# Varying a minibinder against ornithine monooxygenase

The target, ornithine monooxygenase: MIFEITIQVRVANYPEGLEWYRTLMNREPDFIPHEGFAEWELIPGCWLQVAEGEPAPGSGPIRLGVQHIERERQRLAQHLKTESFTIYTRDEVPVKWGTFTDPWGNRIGLFEYLNKDEERERIRTIASK

The starting minibinder: GFQKKLLRVISIVDQMARAEKDADKEELLREAREAIEELMEKLAEEFTAAAEALRKKMEGIGKNLAGYAQDKEKITRLPKYLIQLFEENQ

The predicted pose of the binder on its target:
Amino acid sequence: MIFEITIQVRVANYPEGLEWYRTLMNREPDFIPHEGFAEWELIPGCWLQVAEGEPAPGSGPIRLGVQHIERERQRLAQHLKTESFTIYTRDEVPVKWGTFTDPWGNRIGLFEYLNKDEERERIRTIASK
Amino acid sequence: GFQKKLLRVISIVDQMARAEKDADKEELLREAREAIEELMEKLAEEFTAAAEALRKKMEGIGKNLAGYAQDKEKITRLPKYLIQLFEENQ
Repeated sequence: MIFEITIQVRVANYPEGLEWYRTLMNREPDFIPHEGFAEWELIPGCWLQVAEGEPAPGSGPIRLGVQHIERERQRLAQHLKTESFTIYTRDEVPVKWGTFTDPWGNRIGLFEYLNKDEERERIRTIASK
Repeated sequence: GFQKKLLRVISIVDQMARAEKDADKEELLREAREAIEELMEKLAEEFTAAAEALRKKMEGIGKNLAGYAQDKEKITRLPKYLIQLFEENQ
């Protein structure tokens, strides 16, 4: 049984990468074992790691579920001086979503549930773990 | 090689994360520091960029170790990160 996941992004400049991801997460890292590495526990058992090193962006984004994607886009545009991303909706798809990249080419996706009752239940289930 | 010494560091730090008594934590902290110094000494003999990078990471961990020992969440996380370093340096 898979019970924990770690996802690493590599950034060529750690001070800039740390600040960029601190802003994305809107909070401090949970652990910095040494200069050049920081990590956040996004939800219980799921960690995002920011490590200094040669970027190797993959084929797909890391996708983060958020409560208010337009609000997150506004906040990121104000703080990160990056181009705003398009938020997509489709009748057949139960989320709003968008994708952007960090300065090192790592792809980040955000999504928001259209059904707020389902979202509330998921958050409640995560909090009970 | 240095892999054995890194496994020893992992073992001591894992014990430190599980320790409940302050006296046990203090002894394990001393042992962990000693093990890290031995590992760094071994890495300095390797003459590779990979070994020097690992040595610098271990130096940073060693400097922060006393602070981690007083933070249950961080000290619990540290063995898992050390295992990641071990895997990366096979």

Every structure and every effect on binding described here came from computer prediction, not from a laboratory experiment.

## 1. K57->N and I61->S

For K57->N with I61->S, the predicted binding verdict was unfavorable. Both positions sat in the binder's third helix, where K57 had rested against the target's loop residue H34, and I61 against target P33 and H34. Shorter polar side chains probably covered that loop less well, but the variant could not be placed reliably on the target. The starting design stayed.

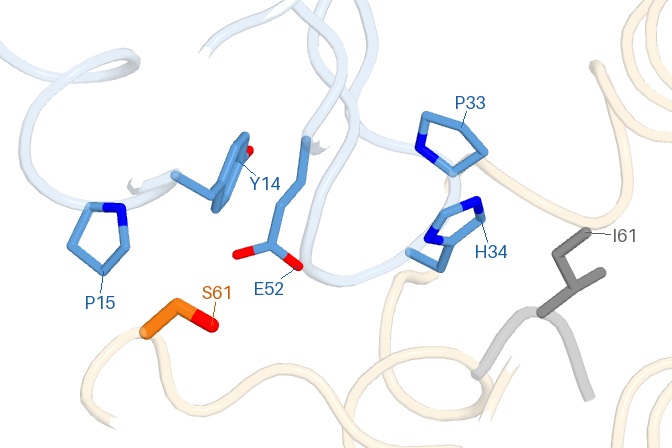
I61->S overlaid on the earlier design's pose near target P33 and H34, with the old side chain gray, the new one orange and target residues blue. The close-ups each come from a single predicted structure, whose polar contacts are dashed; the description keeps to bonds found in a majority of the models.

## 2. G60->L and R77->D

The prediction placed G60->L with R77->D below the best design so far. Binder G60 had only grazed target P33 and H34. R77, in the binder's fourth helix, had formed salt bridges with target E4 and E39 and lain against F31 and W47. No dependable binding arrangement emerged, though an aspartate facing two glutamates would be expected to repel them.

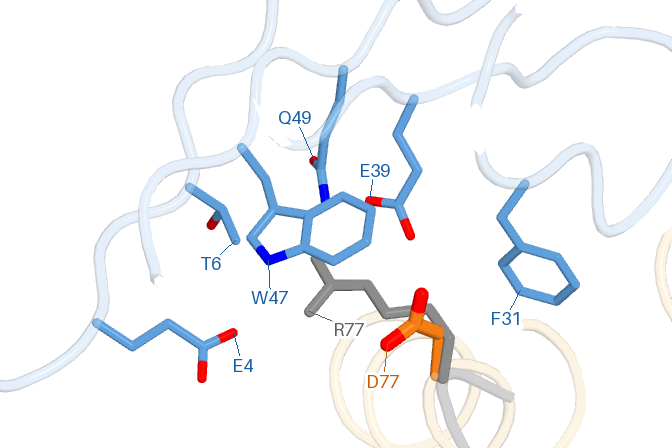
R77->D overlaid on the earlier pose, among target E4, F31, E39 and W47.

## 3. E34->V

Once E34->V was in place, the binder was predicted to hold the target more loosely. This glutamate in the binder's second helix had made no lasting contact with the target, yet the variant's position became uncertain. The contacts did not explain the loss.

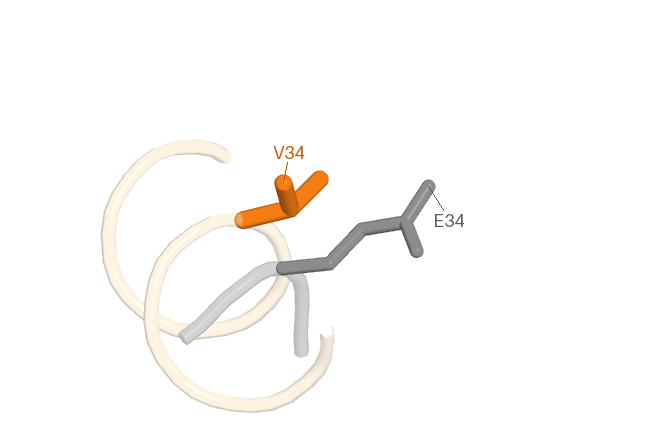
E34->V, with no target residue close enough to be drawn.

## 4. K57->Y and Y81->V

Compared with the best design so far, the variant with K57->Y and Y81->V ranked lower for predicted binding. Y81, in the binder's fourth helix, had nestled against target P33, H34 and F37 and hydrogen-bonded to H34, the histidine that binder K57 also touched. Valine offered neither a ring nor a hydroxyl, a plausible cost, but the variant had no trustworthy pose and either substitution could have been responsible.

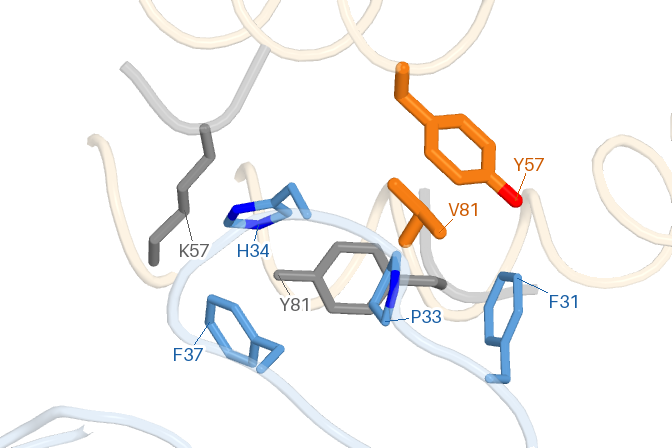
Y81->V and K57->Y, with target F31, P33, H34 and F37.

## 5. R77->I and Q84->M

Modeling suggested that, with R77->I and Q84->M, the binder lost affinity for the target. Binder R77 had paired with target E4 and E39, while Q84, farther along the same helix, had hydrogen-bonded to Q49 on a target strand. The new contacts could not be established, but two hydrophobic side chains were unlikely to satisfy those polar partners.

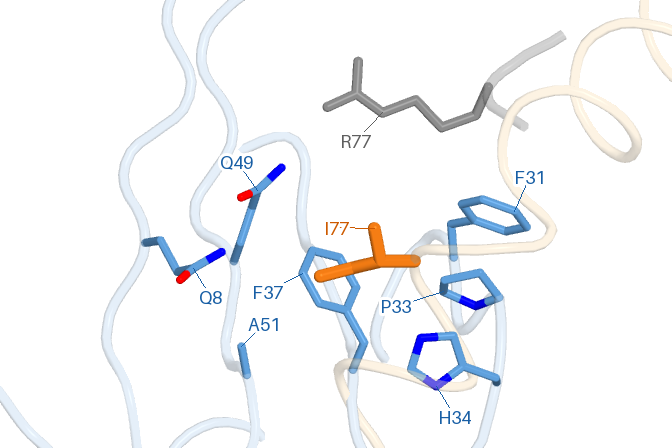
R77->I overlaid on the earlier pose, with target residues including F31, F37 and Q49.

## 6. K57->E

For K57->E alone, the computed verdict on binding was unfavorable. The binder's lysine had leaned on target H34, and with glutamate there the complex had no convincing arrangement. The shorter reach may have mattered, as may a negative charge near target E35.

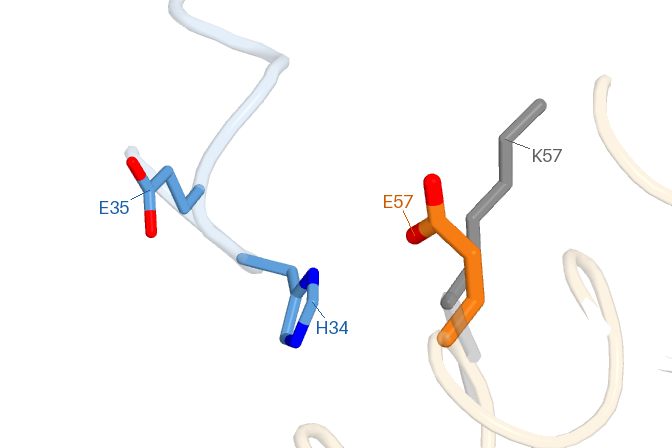
K57->E beside target H34 and E35.

## 7. L78->R and Y81->F

Evaluated against the target, L78->R with Y81->F fell below the best design so far in predicted binding. Binder L78 had made a hydrophobic contact with target F31, and arginine put a charge in that spot. Phenylalanine kept the ring of binder Y81 but lacked the hydroxyl for bonding to target H34. Either could have hurt, and the modeled pose was too uncertain to say more.

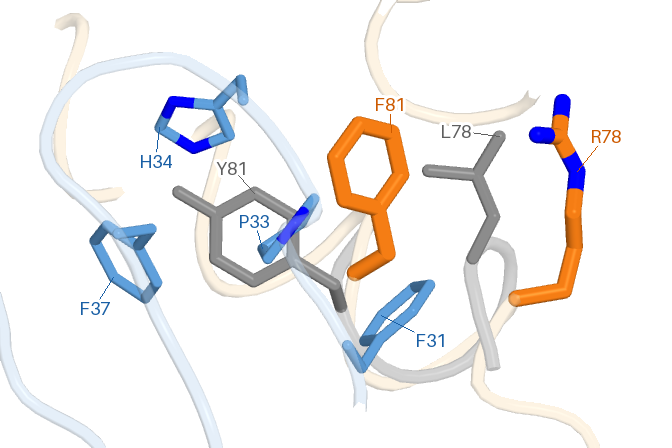
Y81->F and L78->R, with target F31, P33, H34 and F37.

## 8. E73->K

With E73->K in place, the binder was predicted to grip the target far more tightly. The glutamate, in the binder's fourth helix, had had no consistent partner. Lysine formed salt bridges with target D30 and E41 and settled against D30 and W47, while binder R77 gained a hydrogen bond to target T6. Reversing the charge probably turned a mismatch with this acidic patch into an attraction. This variant became the best design so far.

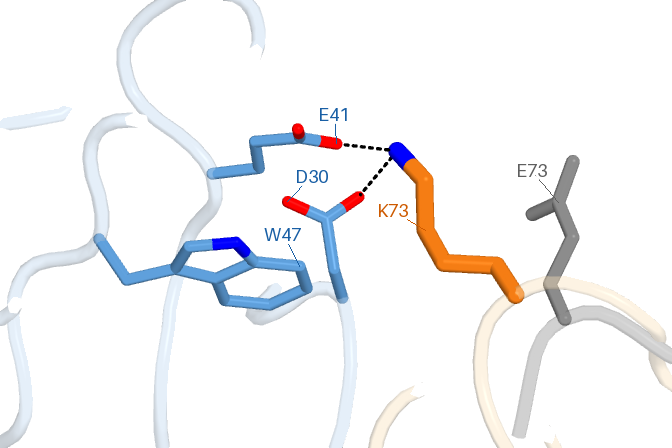
E73->K beside target D30, E41 and W47.

## 9. K73->G

Set against the new best design so far, the K73->G variant ranked lower for modeled binding. With no side chain, binder position 73 lost its hold on target D30, E41 and W47. Binder R77 also lost its hydrogen bond to target T6 and its packing against E39, suggesting that the lysine had helped to seat its neighbor one helical turn away.

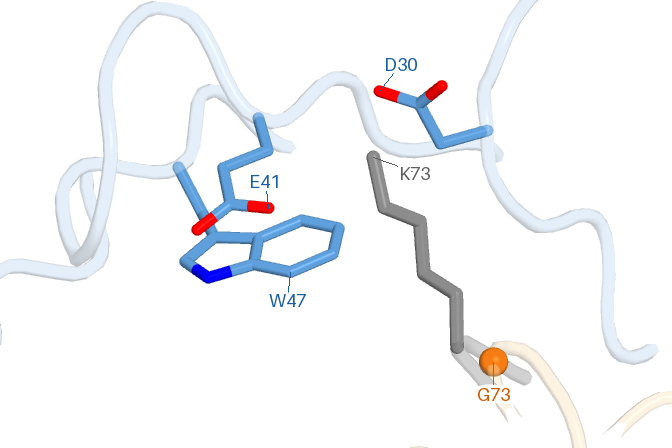
K73->G beside target D30, E41 and W47.

## 10. K57->T and K74->V

According to the model, K57->T with K74->V cost the binder a great deal of affinity. Binder K57 had touched target H34, and binder K74 had touched target F31. Lysine's long hydrocarbon stem can lie against a ring, and the short, branched replacements may have fallen short or strained their helices. No reliable pose was available to check either idea.

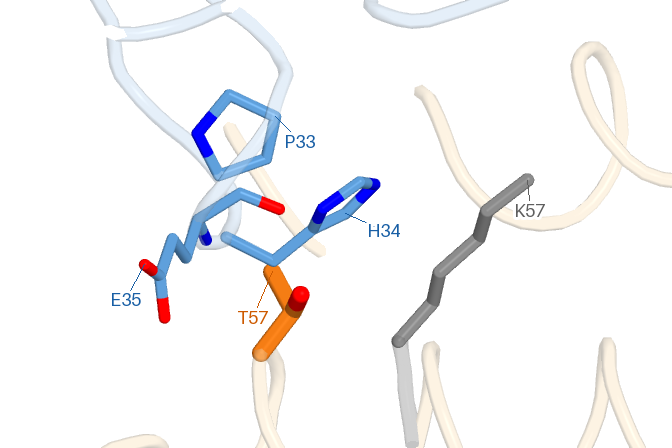
K57->T overlaid on the earlier pose, near target P33, H34 and E35.

## 11. K73->R

For K73->R, the predicted binding verdict was strongly unfavorable. Arginine kept the salt bridges to target D30 and E41 but lost the contact with target W47. Positive charge alone was apparently not enough, and the broad arginine tip may have fitted less well than lysine's. The contacts did not explain the size of the drop, since glycine had lost more of them at a smaller cost.

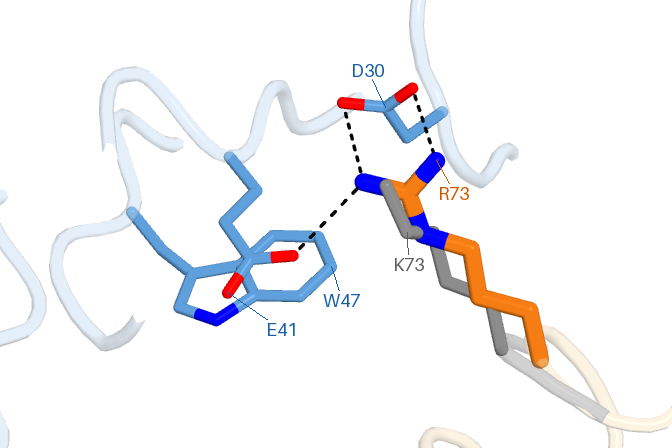
K73->R beside target D30, E41 and W47.

## 12. I61->S and R77->L

The calculation put I61->S with R77->L far below the best design so far. Binder I61 had rested on target P33, while binder R77 had tied together target E4, T6, F31, E39 and W47. The variant could not be positioned with confidence. Serine presumably offered the proline less surface, and leucine could supply neither arginine's salt bridges nor its hydrogen bond.

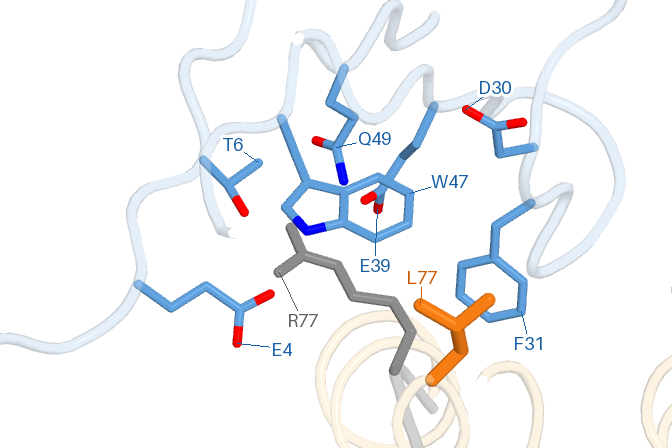
R77->L among target E4, T6, F31, E39 and W47.

## 13. Y68->E and E88->D

Once Y68->E and E88->D were introduced, the binder was expected to bind much more loosely. Y68, in the binder's third helix, had covered target F31 and P33 and hydrogen-bonded to the backbone of I32 and P33. Glutamate kept only the F31 contact. Binder E88 had merely brushed target Q8, and aspartate found no regular partner.

Elsewhere, binder I61 left target P33, K73 stopped packing against target D30, and R77 lost its bond to target T6. A charge on a hydrophobic stretch of loop seemed the likelier cause, though it was not tested alone.

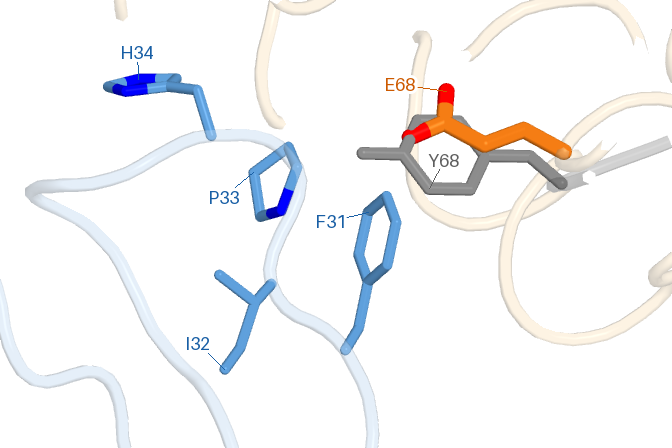
Y68->E along target F31, I32, P33 and H34.

## 14. R77->N and L78->M

Benchmarked against the best design so far, the variant with R77->N and L78->M ranked far lower for predicted binding. Both original binder residues had touched target F31, and the variant's contacts could not be resolved. Short, neutral asparagine could not reproduce the salt bridges to target E4 and E39, which probably contributed.

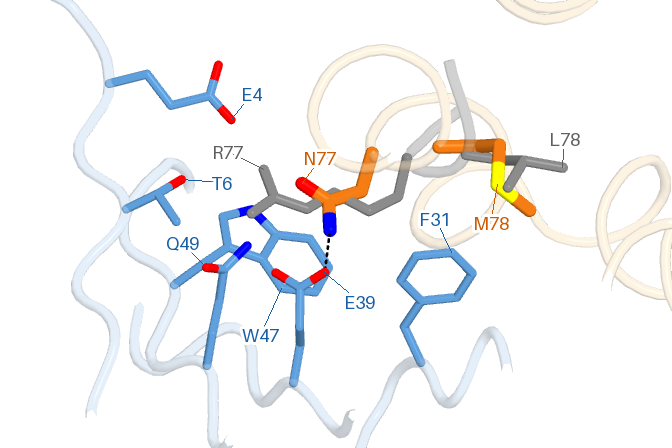
R77->N and L78->M, with target E4, T6, F31, E39 and W47.

## 15. K57->Y and L78->M

Modeling indicated a large loss of affinity upon K57->Y and L78->M. The binder's lysine had met target H34 and its leucine target F31. Tyrosine and methionine can both pack against rings, so chemistry offered no obvious reason, and no credible pose emerged to supply one.

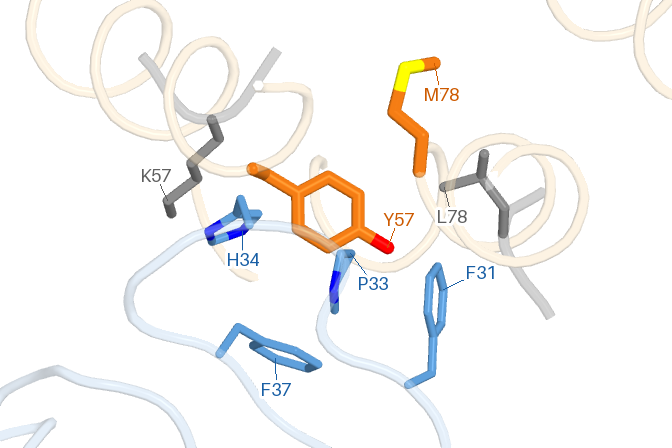
K57->Y and L78->M overlaid on the earlier pose, with target F31, P33, H34 and F37.

## 16. K57->R and E88->Q

For K57->R with E88->Q, the modeled verdict was unfavorable. Arginine preserved the contact with target H34, while glutamine gave up a faint touch on target Q8. Binder I61 and Y68 both lost their packing against target P33, and Y68 lost its bond to the backbone of target I32. The third helix may have sat less snugly on the loop.

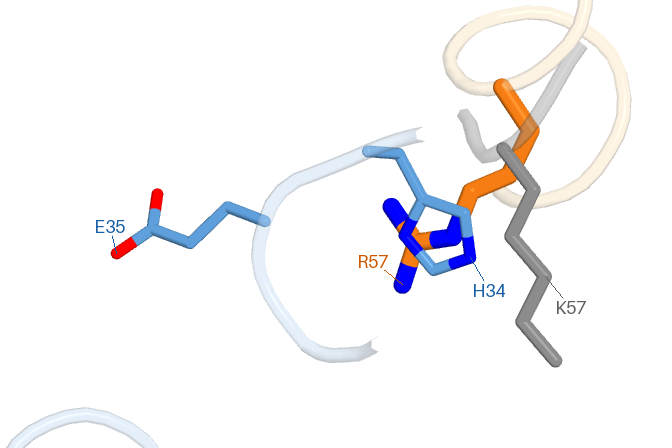
K57->R beside target H34 and E35.

## 17. A49->E and K63->E

The prediction placed A49->E with K63->E below the best design so far. Neither position, both in the binder's third helix, engaged the target consistently before or after. Even so, binder I61 and Y68 lost the same contacts as in the previous step. Extra negative charge may have been unwelcome near an acidic target surface, but any such effect was indirect.

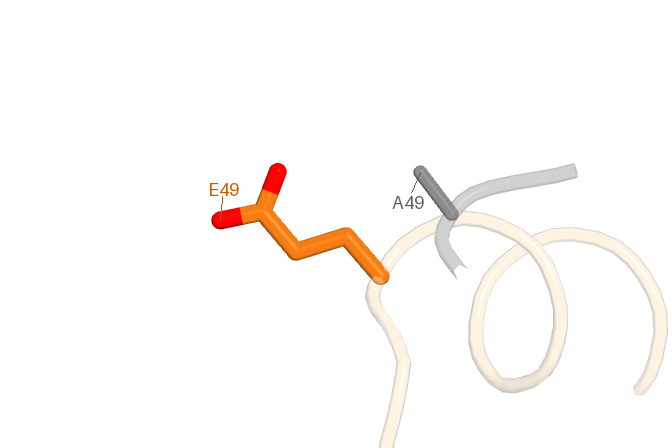
A49->E, with no target residue near enough to be shown.

## 18. L78->A

With L78->A in place, the binder was predicted to bind about as before. Alanine only skimmed target F31, where leucine had packed against it. Binder N64 regained a hydrogen bond to the backbone of target P33, seen in the starting design, while binder Y68 lost its bond to target I32, and R77 its bond to target T6 and its packing against E39. Leucine's bulk appeared dispensable, but with no gain, L78 stayed.

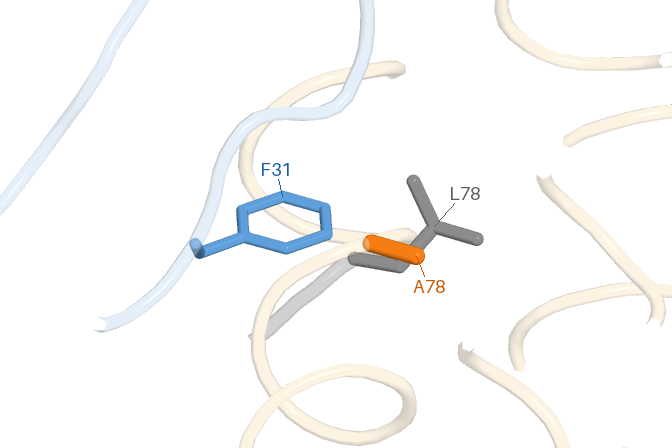
L78->A beside target F31.

## 19. F47->G and Y68->M

Compared with the best design so far, the variant with F47->G and Y68->M ranked higher for predicted binding. Position 47, in a binder loop, made no sustained target contact as either residue. Methionine at binder position 68 still lay against target F31 and P33, though without tyrosine's hydrogen bonds to the backbone.

Meanwhile, binder N64 bonded to the backbone of target P33, K73 added packing against target E41, and Y81 reached target F31. A flexible hydrophobic side chain may have let its neighbors settle closer, but the loop glycine could also have helped. Both substitutions were kept.

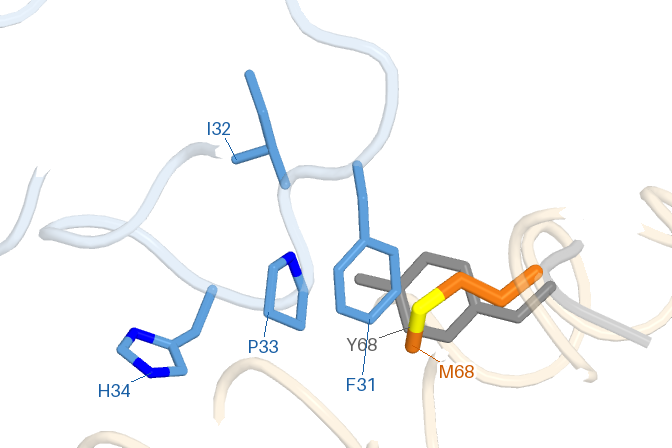
Y68->M along target F31, I32, P33 and H34.

## The resulting design

The best design overall carried F47->G, Y68->M and E73->K. It ranked far above the start in predicted binding, and its interface was modeled with confidence.

Its sequence: GFQKKLLRVISIVDQMARAEKDADKEELLREAREAIEELMEKLAEEGTAAAEALRKKMEGIGKNLAGMAQDKKKITRLPKYLIQLFEENQ

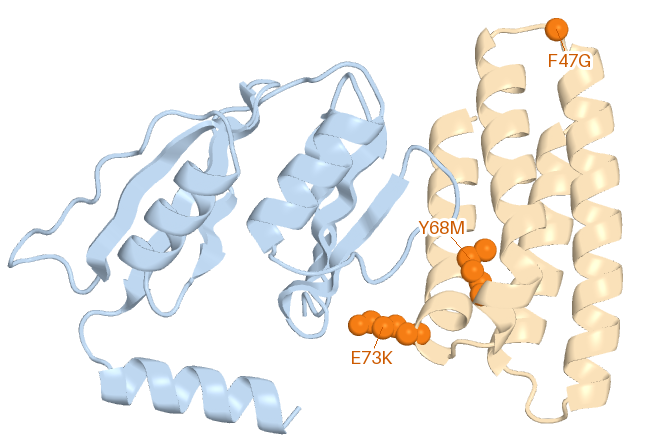
The whole final complex, with the target pale blue, the binder pale orange and the side chains that differ from the start as orange spheres.

## What this target wants from a binder

The predictions favored positive side chains facing the target's acidic residues. The clearest case was lysine at binder position 73, which bridged target D30 and E41 while lying against W47, and outperformed glutamate, glycine and even arginine. Binder R77 paired with target E4 and E39, and every variant replacing it fared worse, although each carried a second substitution. Binder K80 and Q84 added polar links to target E4 and Q49, respectively.

The predictions also favored close cover of the target loop from F31 to H34, supplied by binder K57, I61, M68, K74 and Y81, with N64 bonding to its backbone. That suggested hydrophobic side chains at 61 and 68, long lysine stems at 57 and 74, and a ring able to hydrogen-bond at 81, though most of this evidence came from paired substitutions. Position 78 tolerated alanine.

The predictions argued against acidic residues at binder positions 57 and 73, and probably at 68 and 77. They also cautioned against treating positions outside the interface as free to change, since E34->V alone weakened modeled binding.